Substitutions in a minibinder against a uracil-DNA glycosylase-like protein

The starting design is a 69-residue helical binder that lays its fourth helix across several target loops, with further contacts from its second and third helices. The target is a uracil-DNA glycosylase-like domain-containing protein from Campylobacterota.

Target: MKEEILNHPFKPIVFNDTKTLILGSFPSIKSFENNFYYAHPRNQFWKILEKLTGYPVNNRDQKIWLLKECKLGLWDMIGSCQRENSLDSSLEDEVVNDIPALLSAYPSIDKIAFTGKKAQALFETHFSYLEIERVYLPSPSPAYAAMTFEEKVVQYAEKLGMRPNEVTSTLGVRK

Starting binder: SELGRRIIEAFEQGNDKLFIALMLELYLSGPENLKAFSKVASQQPKEFQAWYAEVLSGVEDYMLDKADQ

Backbone model:
């Protein structure tokens, strides 16, 4: 039996004016295959952001544009790990990404939003000493069925600091 | 195992609700059973493997969320 060393395949997506860093735990298999975040067609992450903001999410460039315009960044907690096979959820020898270094490089980031309880727990384990606002986003997996899609959109709006009562508009916000 | 066969069959039938319910049952059956099935799952088509991982991530977050209550 052999163990695989897995390295996080993407750079963080951040801009000089990013306000909120969105952190997951580690990329899914589909995200590895498509070389982009939340790539499984049934994952709700991009659909939630599209509904919330009115920006389209049909391709990589549109997704990056959405993040830039909304002052959002993306990364994950785990930078490398080992496991027995690609579907083994028991991760070994985890090395977390250097979140403090990223925050120092992009001081406009003043909030972290976790896409699920696992990412939040990892952050609390490794970086509880950091004094930065932290919010929890409900998991965008359709298996996290404690909330409907529409309820998740409202939660994302609230937690990301957008106006919940305007989330159904194509352009989303008051001027 | 019987649970494992039902999970594969639910995928083949496109029954997403049943697949998720059975994955929750697998999760609750304990970490040893989950790890054992991960080996079986890794032998399935890539589309199965991707959906399996997606569902397991959500089940884990759901159970962690319930534990906080």
């Amino acid at each position: 039996m052999k163990e695989e060393i897995l390295n996080h395949p993407f750079k963080p997506i951040v801009f000089n004016d990013t306000k909120t860093l969105i952190l997951g735990s580690f990329p899914s298999i589909k995200s590895f295959e498509n070389n982009f975040y939340y790539a499984h067609p049934r994952n709700q992450f991009w659909k939630i952001l599209e509904k919330l903001t009115g920006y389209p999410v049909n391709n990589r460039d549109q997704k990056i544009w959405l993040l830039k315009e909304c002052k959002l960044g993306l990364w994950d907690m785990i930078g490398s790990c080992q496991r027995e096979n690609s579907l083994d959820s028991s991760l070994e020898d985890e090395v977390v990404n250097d979140i403090p270094a990223l925050l120092s490089a992009y001081p406009s980031i003043d909030k972290i939003a976790f896409t699920g309880k696992k990412a939040q727990a990892l952050f609390e384990t490794h970086f509880s000493y950091l004094e930065i606002e932290r919010v929890y986003l409900p998991s965008p997996s359709p298996a996290y069925a404690a909330m409907t899609f529409e309820e998740k959109v409202v939660q994302y709006a609230e937690k990301l600091g957008m106006r919940p009562n305007e989330v159904t508009s194509t352009l989303g916000v008051r001027k | 195992s019987e649970l494992g066969r039902r999970i594969i069959e639910a995928f083949e039938q496109g029954n997403d609700k049943l697949f998720i319910a059975l994955m929750l049952e697998l999760y609750l059956s304990g970490p040893e059973n989950l790890k054992a099935f991960s080996k079986v799952a890794s032998q399935q088509p890539k589309e199965f493997q991707a959906w399996y991982a997606e569902v397991l991530s959500g089940v884990e977050d759901y159970m962690l969320d319930k534990a906080d209550q």

Every structure and effect described here is computed, not measured. All substitutions are in the binder, and each variant is built on and compared with the current lead, initially the starting design.

Binder Gly58 lies just within reach of target Ser139, Ser141, Ala143 and Tyr144. Suppose we change glycine 58 to leucine: what happens to binding? It is predicted to weaken greatly, and no reliable complex emerges. The helix probably lies too close to this loop to admit leucine.

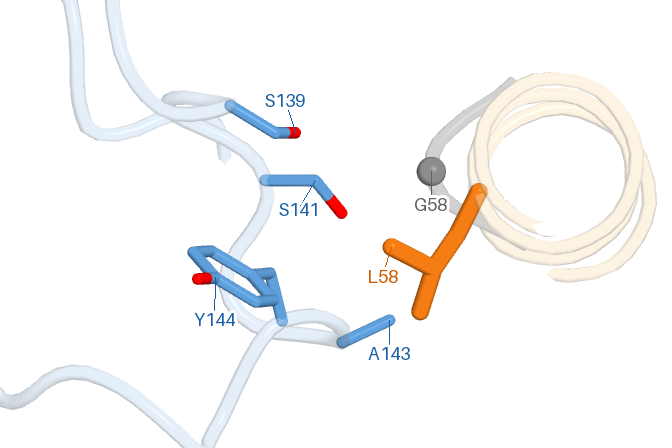
Glycine 58 to leucine near target Ser139, Ser141, Ala143 and Tyr144, with the old residue gray, the new orange and the target blue. Here and below, any dashes link polar atoms that lie close in one sampled model; the description keeps to bonds found in a majority of the models.

Binder Trp51 rests against target His40, Arg42 and Pro142, while Asp65 forms a salt bridge with target Lys117 and a hydrogen bond with Tyr144. Is the interaction reinforced by tryptophan 51 to methionine plus aspartate 65 to arginine? No, it is likely undermined, and the binder's placement becomes uncertain. Losing the broad ring or putting positive charge beside lysine could each be responsible.

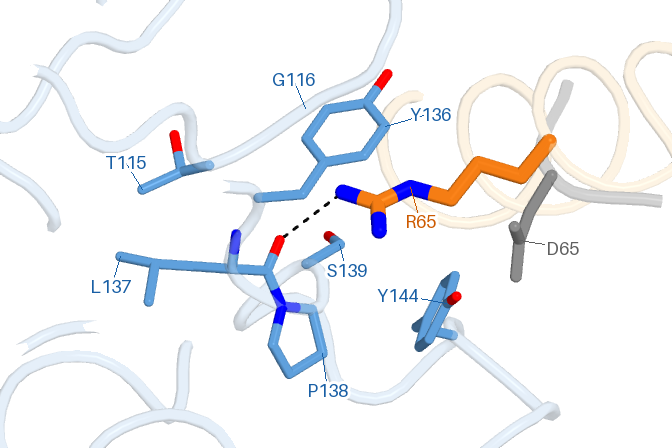
Aspartate 65 to arginine near target Tyr136, Ser139 and Tyr144.

Binder Tyr52 leans on target Leu87. Is binding impaired by tyrosine 52 to phenylalanine? No, predicted binding is preserved, and the lead stays the same. Phenylalanine keeps the contact, suggesting that the hydroxyl contributes little.

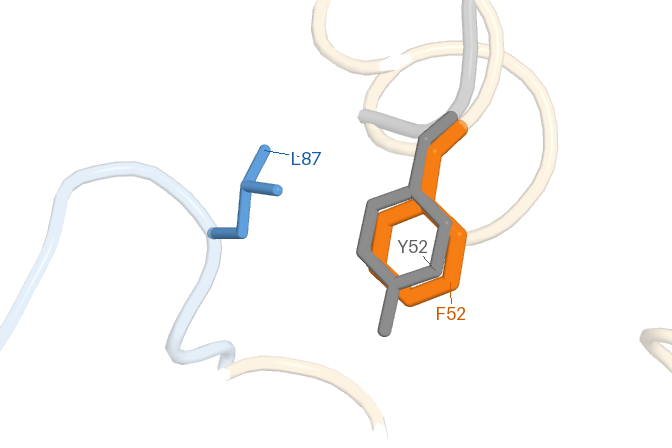
Tyrosine 52 to phenylalanine beside target Leu87.

Binder Ser38 also touches target Leu87, and Tyr62 lies against target Tyr144 and Ala146. Should we worry that serine 38 to alanine plus tyrosine 62 to phenylalanine might wreck binding? No, the pair seems to leave modelled binding alone, and is not adopted. Both residues keep their partners, so these hydroxyls also appear dispensable.

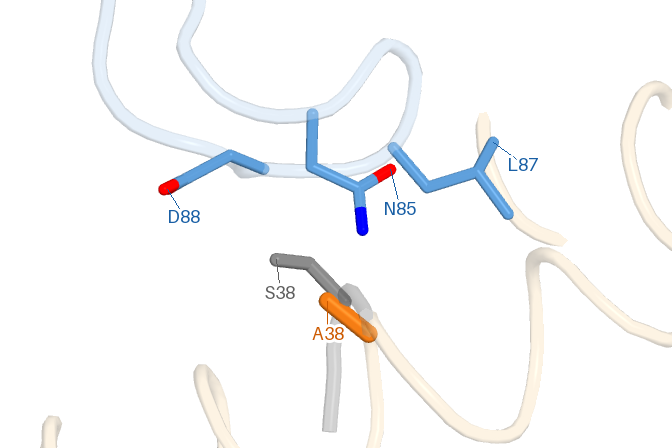
Serine 38 to alanine near target Asn85, Leu87 and Asp88.

Binder Ala53 only grazes target Ile29 and Leu87, while Val55 sits against target Ala143. Does binding survive alanine 53 to glutamate with valine 55 to alanine? Yes, and it is predicted to improve, making this the current lead. Glu53 reaches target Ser28 and Ile29, hydrogen-bonding to the latter's backbone, while Ala55 makes only light contact. Binder Ala50 now meets target Lys30, and Glu54 settles against target Ser141, though binder Asp61 loses its hydrogen bond to Ser139. The new backbone bond, a closer fit or both may explain the gain.

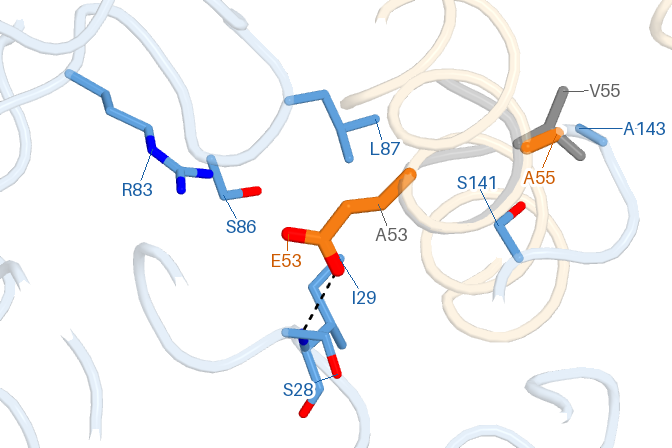
Alanine 53 to glutamate and valine 55 to alanine, with target Ser28, Ile29, Ser141 and Ala143.

Binder Glu53 now holds the target's Ile29 backbone, and Val59 skims target Ala143. What would follow from glutamate 53 to glutamine with valine 59 to proline? Binding would probably weaken sharply, with no dependable arrangement found. Proline lacks the backbone hydrogen a helix needs and may distort the main contact helix, though the lost charge could also matter.

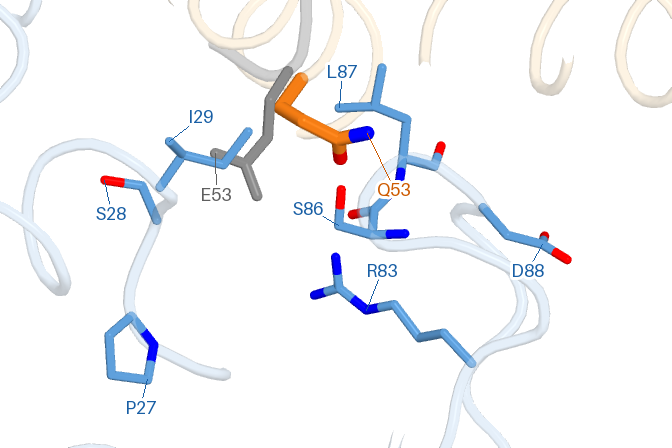
Glutamate 53 to glutamine, overlaid on the earlier pose near target Ser28, Ile29 and Arg83.

Binder Gln49 contacts target Leu87, and Asp65 engages target Lys117 and Tyr144. Is the interaction strengthened by glutamine 49 to asparagine plus aspartate 65 to glutamine? No, it is likely undermined. Asn49 shifts to target Ile29, and Gln65 keeps the Tyr144 hydrogen bond but cannot form the salt bridge. Binder Lys35 also loses its bridge to target Asp88, so several losses may contribute.

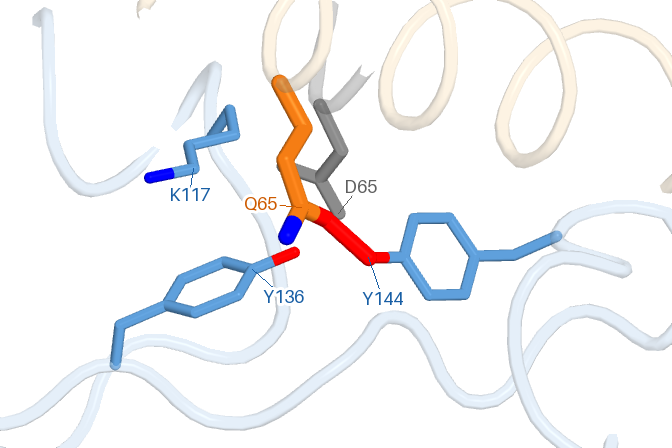
Aspartate 65 to glutamine among target Lys117, Tyr136 and Tyr144.

Starting from those same contacts, is binding impaired by glutamine 49 to methionine plus aspartate 65 to glutamate? Yes, according to the prediction. Met49 touches target Ile29 and Leu87, but Glu65 misses the Lys117 salt bridge despite keeping the charge. Binder Lys35 and Ser38 also lose contacts. Aspartate's shorter reach may suit this site, although position 49 could share the blame.

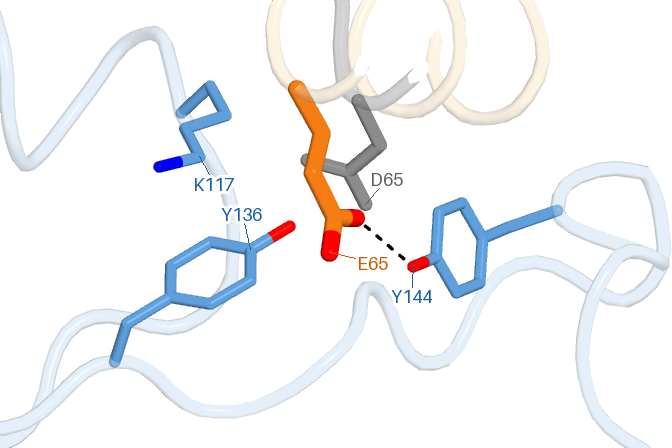
Aspartate 65 to glutamate among target Lys117, Tyr136 and Tyr144.

Binder Asp16 pairs with target Arg42 and Gln49 touches Leu87, while binder Ala55 and Val59 brush target Ala143. Is there cause for concern in combining aspartate 16 to tyrosine, glutamine 49 to aspartate, alanine 55 to asparagine and valine 59 to isoleucine? Yes, binding is predicted to worsen greatly, leaving no trustworthy complex. Removing the Arg42 salt bridge is one plausible cause, but this variant cannot separate the four substitutions.

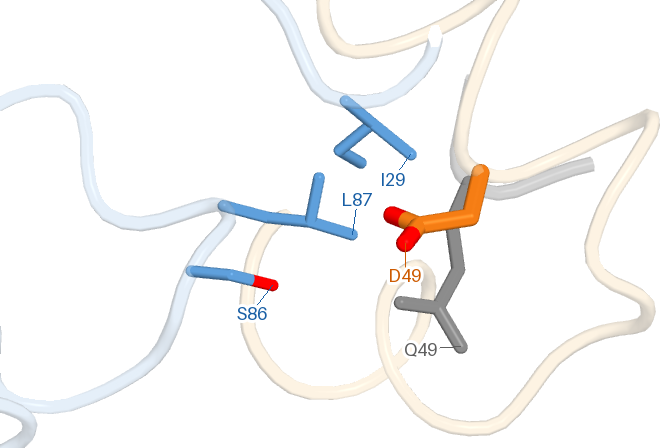
Glutamine 49 to aspartate, overlaid on the earlier pose near target Ile29, Ser86 and Leu87.

Binder Glu47 forms a salt bridge with target Lys30, and Leu56 lightly touches target Leu87 and Ser89. Does binding come through glutamate 47 to glutamine and leucine 56 to methionine intact? No, it is expected to weaken. Neither new residue keeps a stable contact. Binder Asp65 gains a hydrogen bond to target Tyr136, apparently too little to compensate.

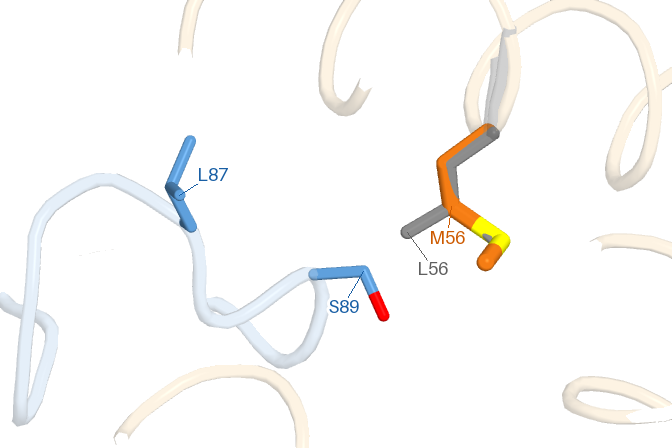
Leucine 56 to methionine near target Leu87 and Ser89.

Binder Glu53 lies against target Ser28 and Ile29. Suppose we change only glutamate 53 to threonine: how does binding respond? It would probably weaken. Threonine touches target Ile29 and Leu87 but makes no backbone hydrogen bond, and binder Ala50 and Glu54 lose their recently gained contacts. Glutamate's longer reach plausibly helps seat this stretch of helix.

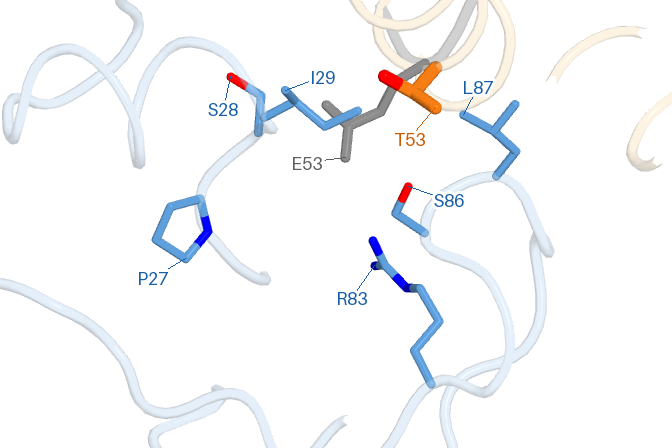
Glutamate 53 to threonine near target Ser28, Ile29 and Leu87.

Binder Asp16 both rests against target Arg42 and pairs with its charge. Is the interaction reinforced by aspartate 16 to asparagine? No, it is predicted to suffer badly, and no convincing complex forms. Asparagine is nearly the same size but neutral, which points to the charge as the important feature.

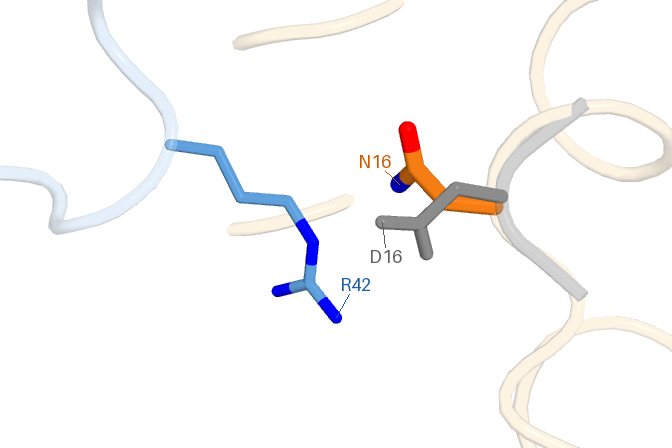
Aspartate 16 to asparagine, overlaid on the earlier pose beside target Arg42.

The ring of binder Tyr62 meets target Tyr144 and Ala146. Is binding impaired by tyrosine 62 to glutamate? Not at all; predicted binding is enhanced, and this becomes the current lead. Glu62 keeps both contacts and hydrogen-bonds to the target's Ala145 backbone, while binder Asp65 gains contact with target Tyr136. A carboxylate probably suits this loop because it can accept bonds from exposed backbone amides.

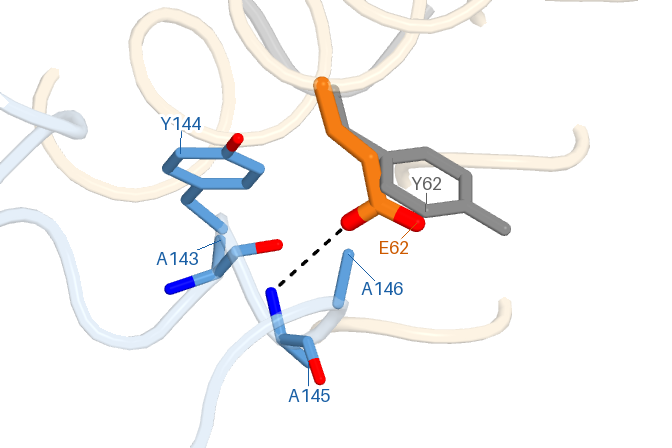
Tyrosine 62 to glutamate beside target Tyr144, Ala145 and Ala146.

Binder Ala21 has no lasting target contact, Tyr52 touches target Leu87, Val59 skims Ala143, and Asp68 pairs with Lys117. Should we worry about alanine 21 to glutamate, tyrosine 52 to phenylalanine, valine 59 to isoleucine and aspartate 68 to glutamate together? No, they should enhance predicted binding, and all four pass into the current lead. Ile59 makes fuller contact with target Ala143, Phe52 and Glu68 keep their partners, and Glu21 stays clear. Binder Gln49 gains a hydrogen bond to target Ser86, although binder Lys39 loses its salt bridge and Glu47 nears the like-charged target Glu33. Better packing may help, but no single substitution can be credited.

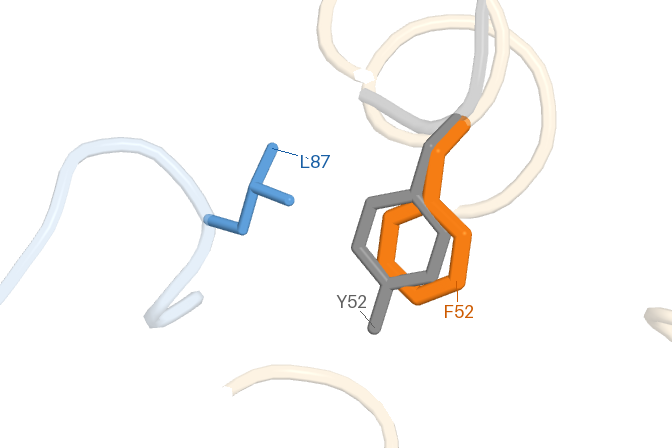
Tyrosine 52 to phenylalanine against target Leu87.

Binder Lys39 now has no steady partner, Ala50 nestles against target Ile29 and Lys30, Glu60 grazes Ser89, and Asp65 holds Lys117 and Tyr144. Does binding survive lysine 39 to glutamine, alanine 50 to valine, glutamate 60 to isoleucine and aspartate 65 to phenylalanine? No, it weakens drastically in the prediction, and the binder has no reliable placement. Crowding at position 50 and the loss of Asp65's polar bonds are both reasonable suspects.

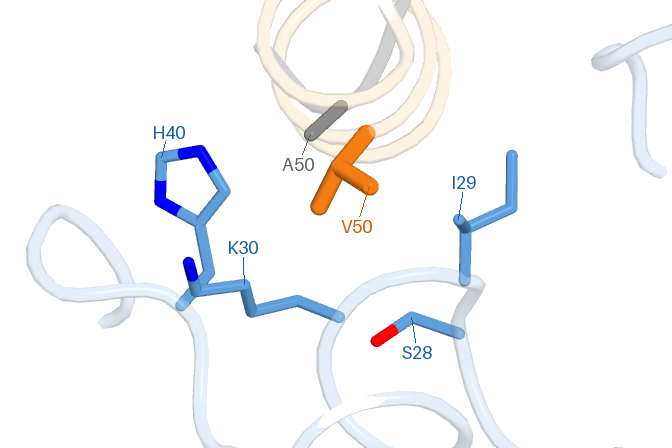
Alanine 50 to valine near target Ser28, Ile29, Lys30 and His40.

Binder Ala55 just reaches target Ser141 and Ala143. What would alanine 55 to asparagine do alone? Binding would probably weaken greatly. Asn55 presses against target Ala143, while binder Ile59 loses that contact and Glu54 loses target His40. Since valine and alanine both fit here, the polar amide may be the problem, nudging the helix out of place.

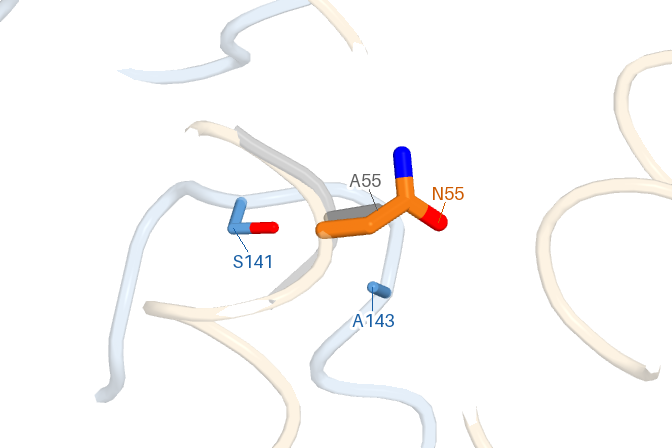
Alanine 55 to asparagine beside target Ser141 and Ala143.

Binder Leu24 makes no consistent contact, while Glu62 now hydrogen-bonds to the backbone of target Ala145 and Ala146. Is the interaction reinforced by leucine 24 to arginine plus glutamate 62 to phenylalanine? No, it is likely undermined. Arg24 only brushes the target loop, and Phe62 keeps the packing but loses both hydrogen bonds. That fits glutamate's earlier advantage over tyrosine, though arginine may contribute.

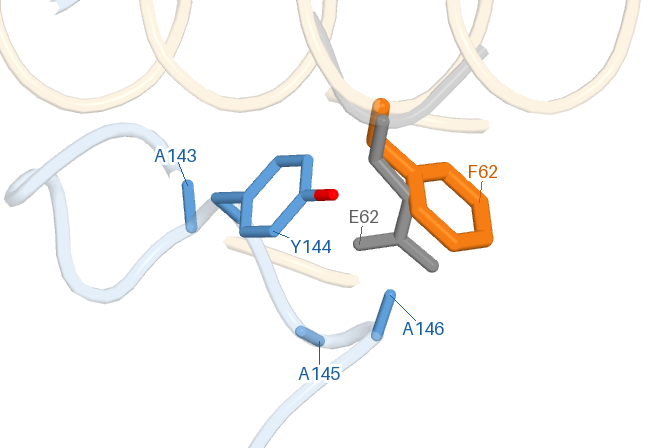
Glutamate 62 to phenylalanine beside target Tyr144, Ala145 and Ala146.

The best design is therefore the lead carrying Glu21, Phe52, Glu53, Ala55, Ile59, Glu62 and Glu68. It is predicted to bind far better than the starting design, with a confidently modelled interface.

Its sequence: SELGRRIIEAFEQGNDKLFIELMLELYLSGPENLKAFSKVASQQPKEFQAWFEEALSGIEDEMLDKAEQ

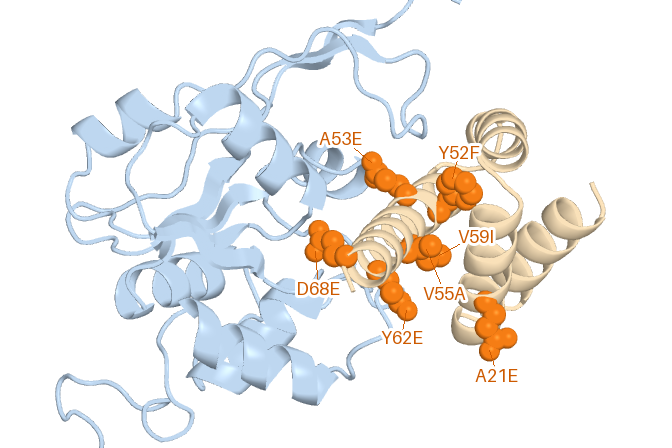
The final complex, with the target pale blue, the binder pale orange and side chains that differ from the start as orange spheres.

For this target, the predictions favor well-placed acidic side chains. The clearest cases are binder Asp16 against target Arg42, and binder Glu53 and Glu62 against the target backbone at Ile29 and at Ala145 and Ala146. Binder Asp65 facing target Lys117 and Glu47 facing Lys30 also look worth keeping, though neither was changed alone. Binder Glu54 and Asp61 supply further hydrogen bonds but were never varied.

Among these polar anchors, the favored design packs Trp51 against target His40, Arg42 and Pro142, either phenylalanine or tyrosine at 52 against target Leu87, and Ile59 against target Ala143. It stays small where the helix runs close to the target, with Gly58, Ala55 and, less certainly, Ala50. The predictions argue against bulk at 58, asparagine at 55, neutralizing 16, shortening 53 to threonine, an aromatic ring in place of Glu62 and, probably, proline within the contact helix.